Side-chain substitutions in a nanobody designed against RusA

The target is the Holliday junction resolvase RusA, a prophage-encoded endonuclease from Clostridia.

Target sequence: MKLIIQDIPPSNNKFMGRGTRYIQSIQYQEEKTKWEWLVKSALGRRSVNHIEKATVKITYYFKDRRRRDPDNYSGKFILDGLVRANILKDDSFSNIDLVLIGEYDKENPRTEIEIQEATKC

Starting nanobody, numbered sequentially rather than by an antibody scheme: QVQLQESGGGLVQAGGSLRLSCAASGFSVSDLPIGWYRQAPGKEREFVAAILRSGYTIYADSVKGRFTISRDNAKNTVYLQMNSLKPEDTAVYYCAAKDFEDGKEKDYWGQGTQVTVSS

In silico complex, binder last:
């Protein structure tokens, strides 16, 4: 399954650094809601299987070439959205392998999400 | 108490238009993210459209270009303008507000309004 979202989540740093401010908590929760809805929008009417084991590959296509560290773009909002949309059963280490890729595309900045169900042996 | 009430549903021919209303009480519609969902018989509830506190809008691909979400703060109401309606848009439409209270997520749902699109 492949989802394409015409947005990129903010850096994790946006929600850190000054302790537990009420405003930052509200902004964080709204970002979670936004990404849940963006995932559901991209899913559309496709059937979902509550996949128990998967490889999830997230490719960010950034609009510029500024330095971005993978641990600040960990995919937390996307993974939570995939669970809330019933695509994944859960987003723990028991459930997924996560692959994070950064790319450059000035003309079409976006996030591509590929979910490959694990092959049982 | 927080309440949401949908209205404006009905029967319409394919290609027609309807405007749904989601009237809120107990909170201001500009203070919470508000979304529209729909559920057809025998199917799961599906996301339709949403408006964030900032006014940022999100649409399901199946409704982009046909549906428009908006809000009127003076009437404390969120609208879903539905144009170019198709029989597959037939469903009960629900509005929901996503709240965050005392560190806990809280969703408020309306009771729904029926939209029926005849071919």
């Amino acid at each position: 399954m492949k989802l394409i979202i015409q947005d990129i989540p903010p850096s994790n740093n946006k929600f850190m650094g000054r302790g537990t401010r009420y405003i930052q908590s509200i902004q964080y929760q709204e970002e979670k809601t936004k990404w849940e809805w963006l995932v559901k929008s991209a899913l559309g009417r496709r059937s979902v299987n509550h996949i128990e084991k998967a490889t999830v590959k997230i490719t960010y296509y950034f609009k510029d070439r500024r330095r971005r560290d993978p641990d600040n773009y960990s995919g937390k909002f996307i993974l939570d959205g995939l669970v809330r949309a019933n695509i994944l059963k859960d987003d723990s280490f028991s459930n997924i392998d996560l692959v994070l890729i950064g790319e450059y595309d000035k003309e079409n900045p976006r996030t591509e999400i590929e979910i490959q169900e694990a092959t049982k042996c | 108490q927080v309440q949401l009430q949908e209205s404006g549903g009905g029967l319409v021919q394919a290609g027609g238009s309807l405007r749904l209303s989601c009237a809120a009480s107990g909170f201001s519609v500009s203070d919470l993210p508000i979304g529209w969902y729909r559920q057809a018989p025998g199917k799961e509830r599906e996301f339709v459209a949403a408006i964030l506190r900032s006014g940022y809008t999100i649409y399901a691909d199946s409704v982009k270009g046909r549906f428009t979400i908006s809000r009127d703060n003076a009437k404390n109401t969120v609208y879903l303008q539905m144009n170019s309606l198709k029989p597959e848009d037939t469903a009960v439409y629900y509005c929901a507000a996503k709240d965050f209270e005392d560190g806990k997520e809280k969703d408020y749902w309306g009771q729904g309004t029926q939209v029926t699109v005849s071919s």

Every structure and binding effect described here is a computed prediction, not a measurement.

Trial 1 combines I34F in CDR1 with I58Y in CDR2, and the predicted binding verdict is strongly unfavorable against the starting design, our initial reference. The binder's Ile34 only grazes target Trp37, whereas its Ile58 nestles against target Lys34, Trp37 and Leu38. With both aromatic replacements, no reliable complex emerges. Crowding is plausible, but neither substitution can be singled out.

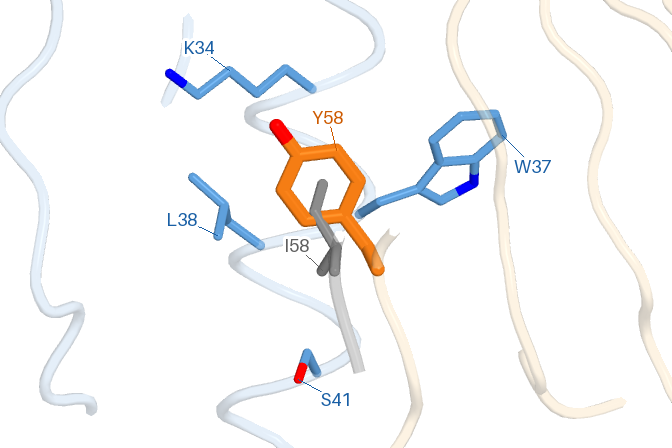
I58Y beside target Lys34, Trp37, Leu38 and Ser41, with the old side chain gray, the new one orange and target residues blue. The close-ups each come from a single predicted structure, whose polar contacts are dashed; the text counts only contacts that most of the models share.

In trial 2, the binder carrying Y56W and I58M is predicted to underperform the reference by a wide margin. In the reference's CDR2, Tyr56 hydrogen-bonds to target Asp7 and, like Ile58, leans on target Lys34. Tryptophan lacks the tyrosine hydroxyl, and methionine trades a branched shape for a flexible one. Either could matter, but the variant cannot be placed with confidence.

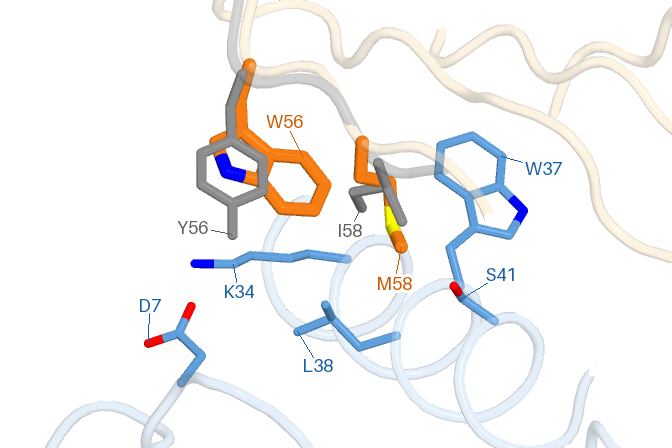
Y56W and I58M with target Asp7, Lys34, Trp37, Leu38 and Ser41.

Trial 3 is A50F, which seems, by prediction, to bind far less strongly than the reference. The methyl group of CDR2 Ala50 lies directly against target Trp37, and the phenylalanine variant finds no convincing binding mode. The likely reason is that the target's indole already fills the space a phenyl ring would need.

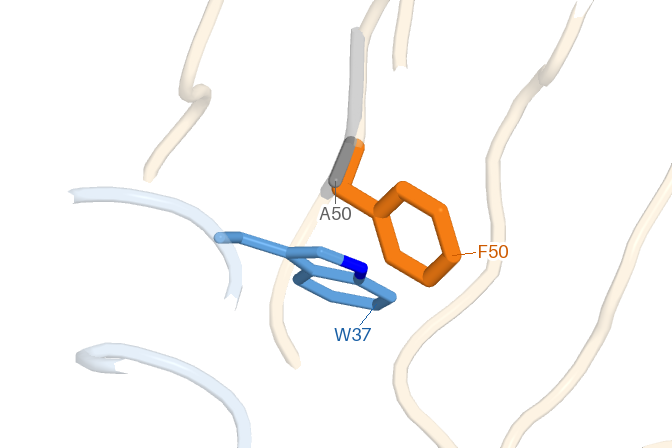
A50F laid onto the earlier design's pose, beside target Trp37.

For trial 4, P33V with I58L, the computed verdict is heavily unfavorable. CDR1 Pro33 rests on target Thr33 and Trp37, so both substitutions alter residues touching that tryptophan. The variant's placement is uncertain even though both remain hydrophobic, which suggests that shape or proline's backbone constraint matters beyond greasiness.

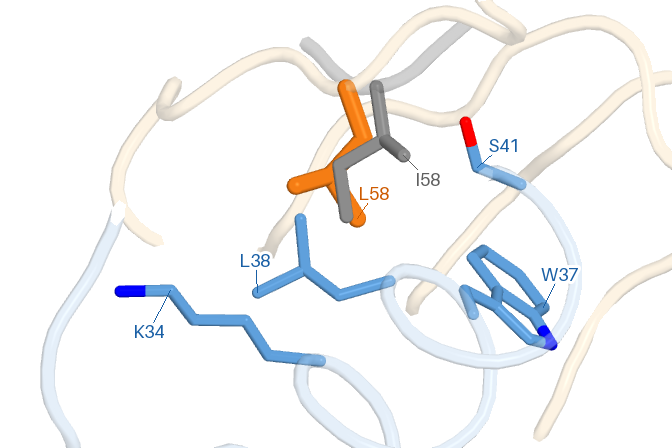
I58L with target Lys34, Trp37, Leu38 and Ser41.

Trial 5 carries P33I and I58Y, and falls far short of the reference in modelled binding. The same two contacts with target Trp37 are now handed to larger side chains, and no dependable pose results. They may not fit, though their effects cannot be separated here. The starting design remains the reference.

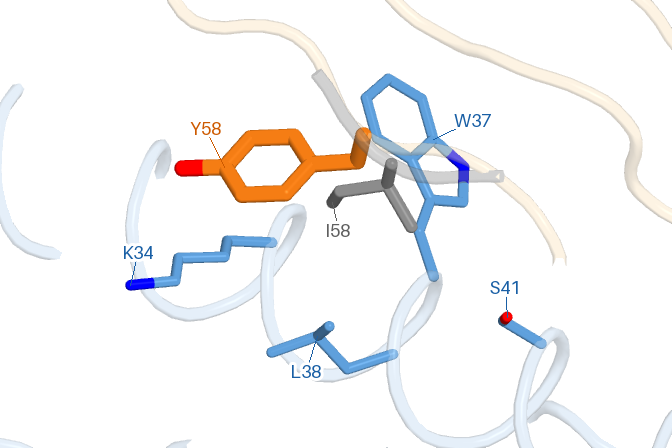
I58Y among target Lys34, Trp37, Leu38 and Ser41.

The trial 6 variant, F100W, is expected to bind more strongly than the reference. In CDR3, Phe100 touches target Gln29, while the larger Trp100 reaches both Gln29 and Glu30. Binder Leu52 also gains contact with target Glu30. Meanwhile, binder Pro33 leaves target Thr33, and binder Lys98 loses both its salt bridge to target Glu36 and its proximity to the like-charged Arg84. Broader coverage of the helix probably outweighs the losses. F100W is carried forward.

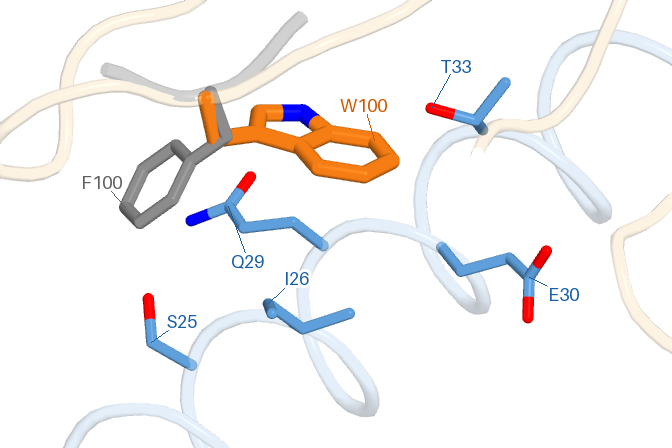
F100W with target Ser25, Ile26, Gln29, Glu30 and Thr33.

Looking at G35L with Y56R in trial 7, the predicted verdict is very unfavorable. CDR1 Gly35 sits at the fringe of target Trp37, where leucine may be too bulky. Arg56 could in principle pair with target Asp7, but it gives up the aromatic ring that lay against target Lys34. The modelled complex is too uncertain to check either idea.

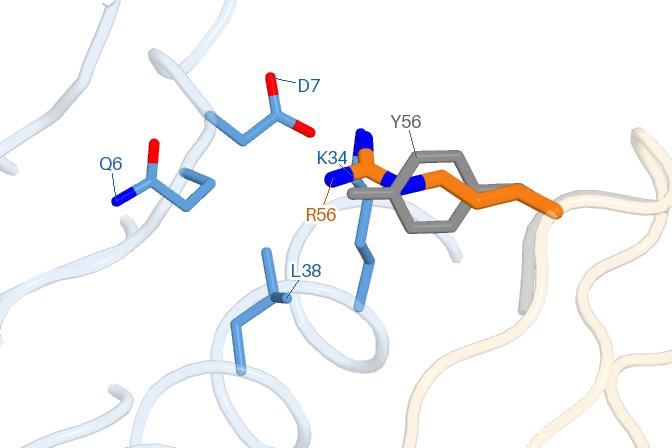
Y56R laid onto the earlier design's pose, with target Gln6, Asp7, Lys34 and Leu38.

In trial 8, the binder carrying G35T greatly underperforms the reference in predicted binding. Threonine, like glycine, only brushes target Trp37, but the hydrogen bond from the binder's framework Tyr37 to that tryptophan disappears. A side chain here apparently disturbs a neighbor's interaction while contributing little itself.

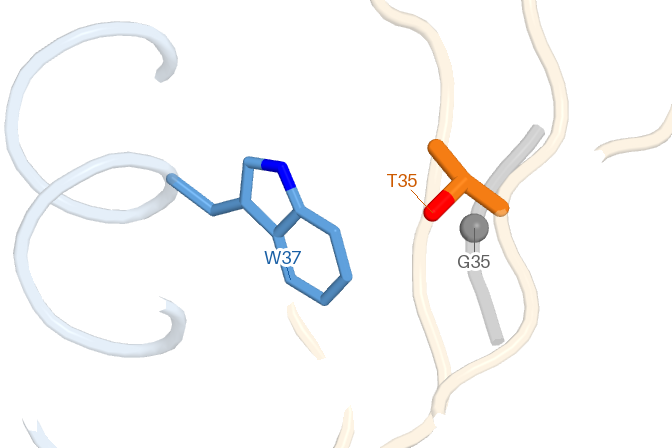
G35T beside target Trp37.

Trial 9, E105P, seems in the prediction to bind about as strongly as the reference. CDR3 Glu105 forms a salt bridge with target Arg84 but also sits near the negatively charged target Glu36. Proline makes no persistent contact, so losing an attraction and a repulsion together may roughly cancel. The reference is unchanged.

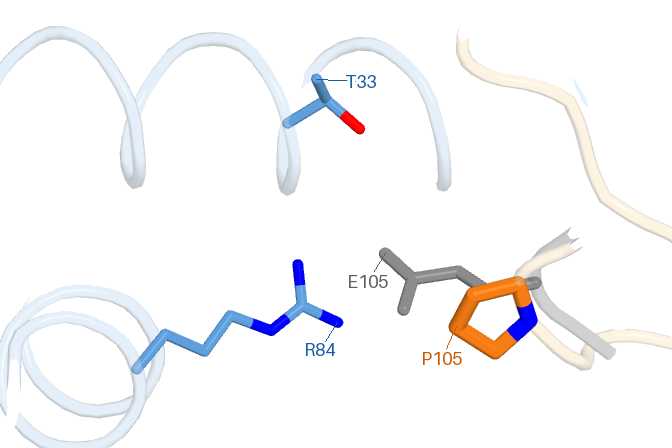
E105P with target Thr33 and Arg84.

For R53N in trial 10, the computed verdict is unfavorable. CDR2 Arg53 holds target Glu30 through packing, a backbone hydrogen bond and a salt bridge, whereas the shorter, neutral asparagine hardly reaches it. Binder Pro33 and Trp100 lose touch with Glu30 too. New contacts from binder Pro33, Tyr37 and Ser54 to target Thr33, Lys40 and Glu30, respectively, apparently fail to compensate, so Arg53 stays.

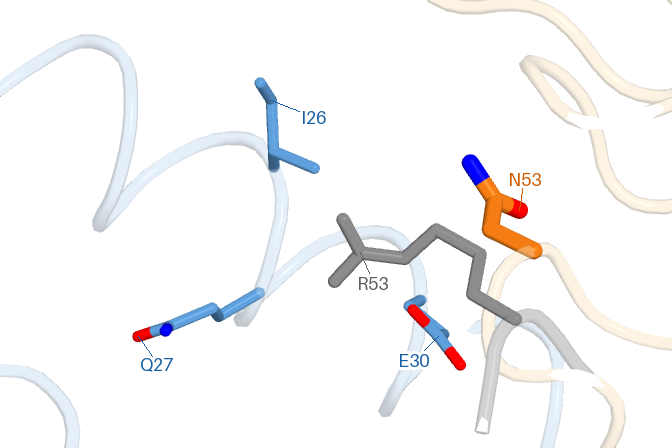
R53N with target Ile26, Gln27 and Glu30.

Trial 11 carries K98R and is predicted to outperform the reference. CDR3 Lys98 lies against target Thr33 and Trp37. Arginine keeps the Thr33 contact and forms a salt bridge with target Glu36, although it gives up the Trp37 contact and approaches the target's positive Arg84. Binder Pro33 also slips off target Glu30. The reach of the guanidinium group toward Glu36 probably explains the gain, and K98R joins F100W in the reference.

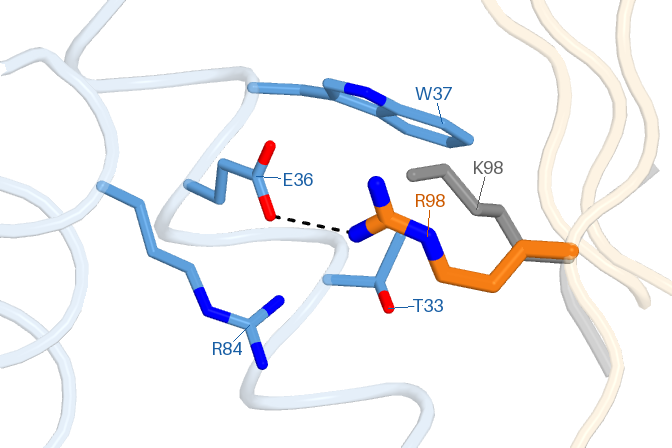
K98R with target Thr33, Glu36, Trp37 and Arg84.

Trial 12's I34M variant is expected to bind about as strongly as the reference. Both side chains make only glancing contact with target Trp37, which may explain the indifference. Binder Pro33 regains target Thr33 without a clear benefit, and I34M is not kept.

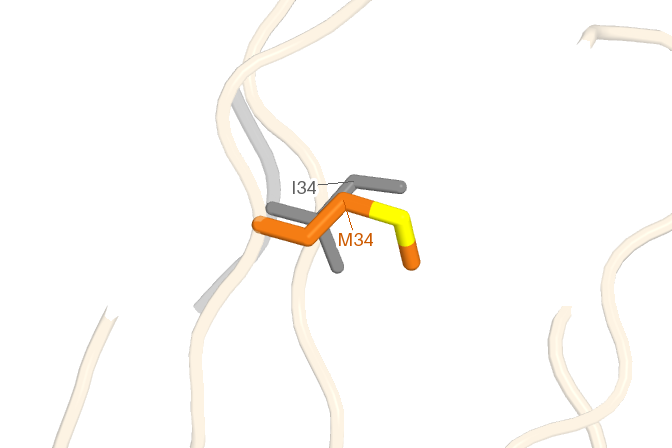
I34M, with no target residue close enough to be drawn.

Looking at D99E with E105P in trial 13, the predicted verdict is favorable. CDR3 position 99 has no lasting target contact as either acid. Pro105 replaces glutamate's mixed charge interactions with packing against target Arg84. Elsewhere, binder Pro33 and Arg98 gain contact with target Thr33 and Trp37, respectively, and binder Tyr37 hydrogen-bonds to target Lys40, while binder Trp100 leaves target Glu30.

The loop may be settling differently. However, E105P alone is neutral in trial 9, before K98R, and D99E is not tested alone, so neither earns sole credit. Both enter the reference.

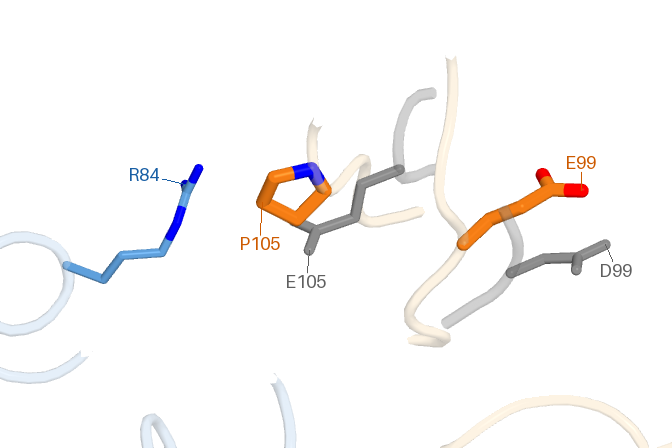
D99E and E105P with target Arg84.

In trial 14, the binder carrying P33Y and W100N falls far below the reference in computed binding. Tyr33 keeps proline's contacts with target Thr33 and Trp37, and adds packing on target Glu30 and a hydrogen bond to its backbone. Binder Ser54 also bonds to Glu30, but binder Arg53 loses its hold there. Trp100 had covered target Gln29 and Lys32 and hydrogen-bonded to Thr33, whereas Asn100 keeps only Gln29. Binder Arg98 leaves target Thr33 and nears the like-charged Lys40. Displacing Arg53, losing the indole, or both could be responsible.

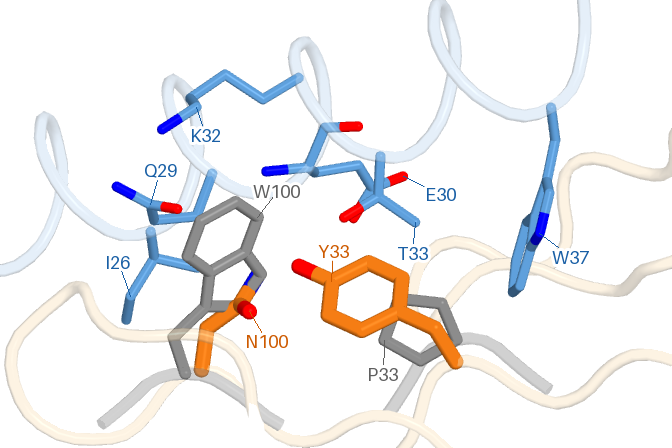
P33Y and W100N with target Ile26, Gln29, Glu30, Lys32, Thr33 and Trp37.

Trial 15, G103H, appears to bind about as strongly as the reference in the prediction. This CDR3 position only skims target Lys32 with either residue, so the imidazole probably has room but little to engage. Gly103 stays.

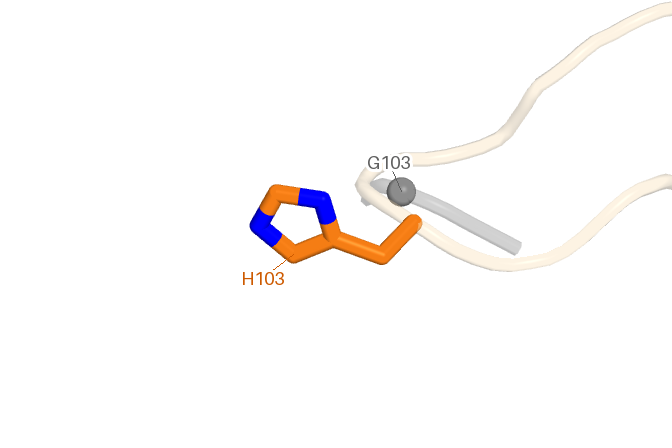
G103H, with no target residue near enough to be drawn.

For trial 16, P33Y with W100S, the modelled verdict is strongly unfavorable. Tyr33 again engages target Glu30 while binder Arg53 lets go of it, and binder Arg98 again leaves target Thr33. Ser100 retains none of tryptophan's contacts. New hydrogen bonds from binder Ser54 and Asp102 to target Glu30 and Ser25, respectively, seem a poor exchange, though the blame still cannot be divided between the substitutions.

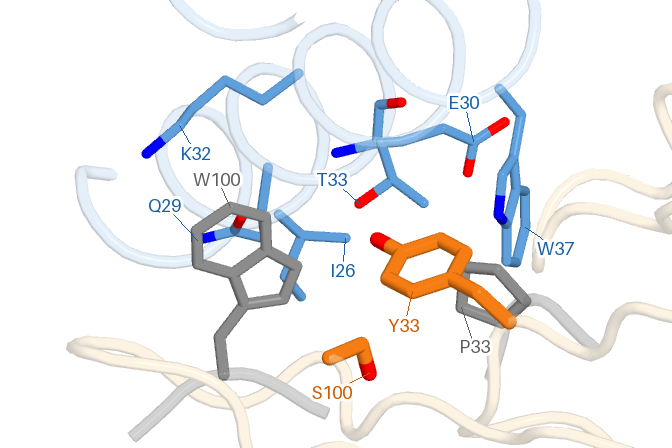
P33Y and W100S with target Ile26, Gln29, Glu30, Lys32, Thr33 and Trp37.

Trial 17 carries I58Y alone and is predicted to underperform the reference severely. Isoleucine's fit against target Lys34, Trp37 and Leu38 gives way to a complex with no trustworthy arrangement. Tyrosine is therefore enough to cause the loss in this background. A need for isoleucine's compact, beta-branched shape would also fit the leucine and methionine results, although those come with second substitutions.

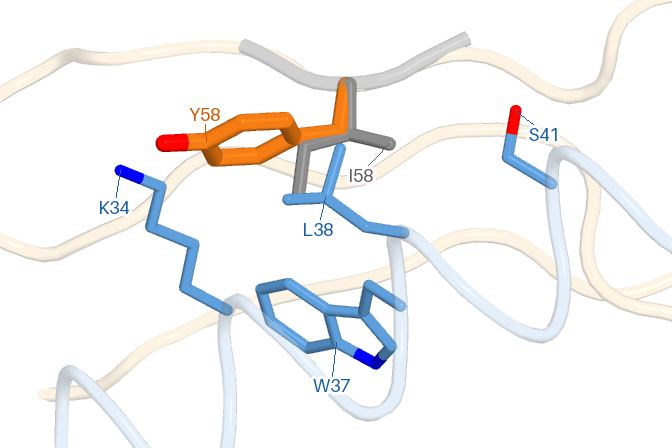
I58Y alongside target Lys34, Trp37, Leu38 and Ser41.

The best design overall is the trial 13 variant, carrying K98R, D99E, F100W and E105P. It is predicted to bind far better than the start, with a confidently modelled interface.

Final sequence: QVQLQESGGGLVQAGGSLRLSCAASGFSVSDLPIGWYRQAPGKEREFVAAILRSGYTIYADSVKGRFTISRDNAKNTVYLQMNSLKPEDTAVYYCAAREWEDGKPKDYWGQGTQVTVSS

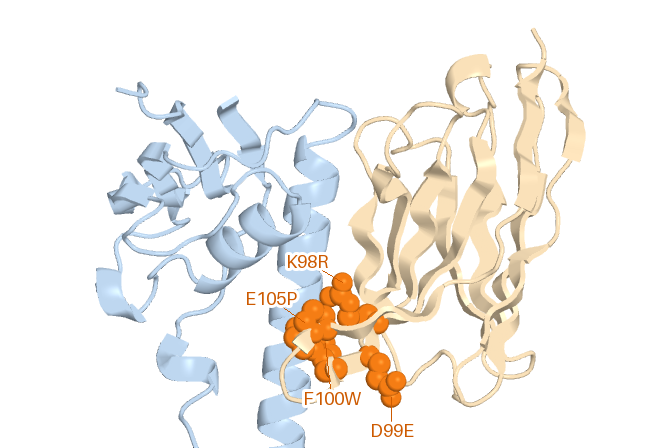
The whole final complex, with the target pale blue, the binder pale orange and the side chains that differ from the start as orange spheres.

The predictions favor a binder that closely surrounds target Trp37, using Pro33, Phe47, Ala50, Leu52 and Ile58 for packing and Tyr37 for a hydrogen bond. Around that core, the best design keeps binder Tyr56 bonded to target Asp7, Glu46 paired with target Arg45, and the long, positive Arg53 against target Glu30. In CDR3, the predictions favor a large aromatic Trp100 along target Gln29, Lys32 and Thr33, an Arg98 that reaches target Glu36, and Glu99 together with Pro105, the latter resting on target Arg84.

They argue against added bulk at binder positions 35 and 50, tyrosine at 58, asparagine at 53, and tyrosine at 33 combined with a small polar residue at 100. Replacing binder Pro33 or Tyr56 looks risky, though the evidence comes only from paired substitutions. Overall, the predictions favor preserving the fit around target Trp37 and refining the CDR3 contacts beside it.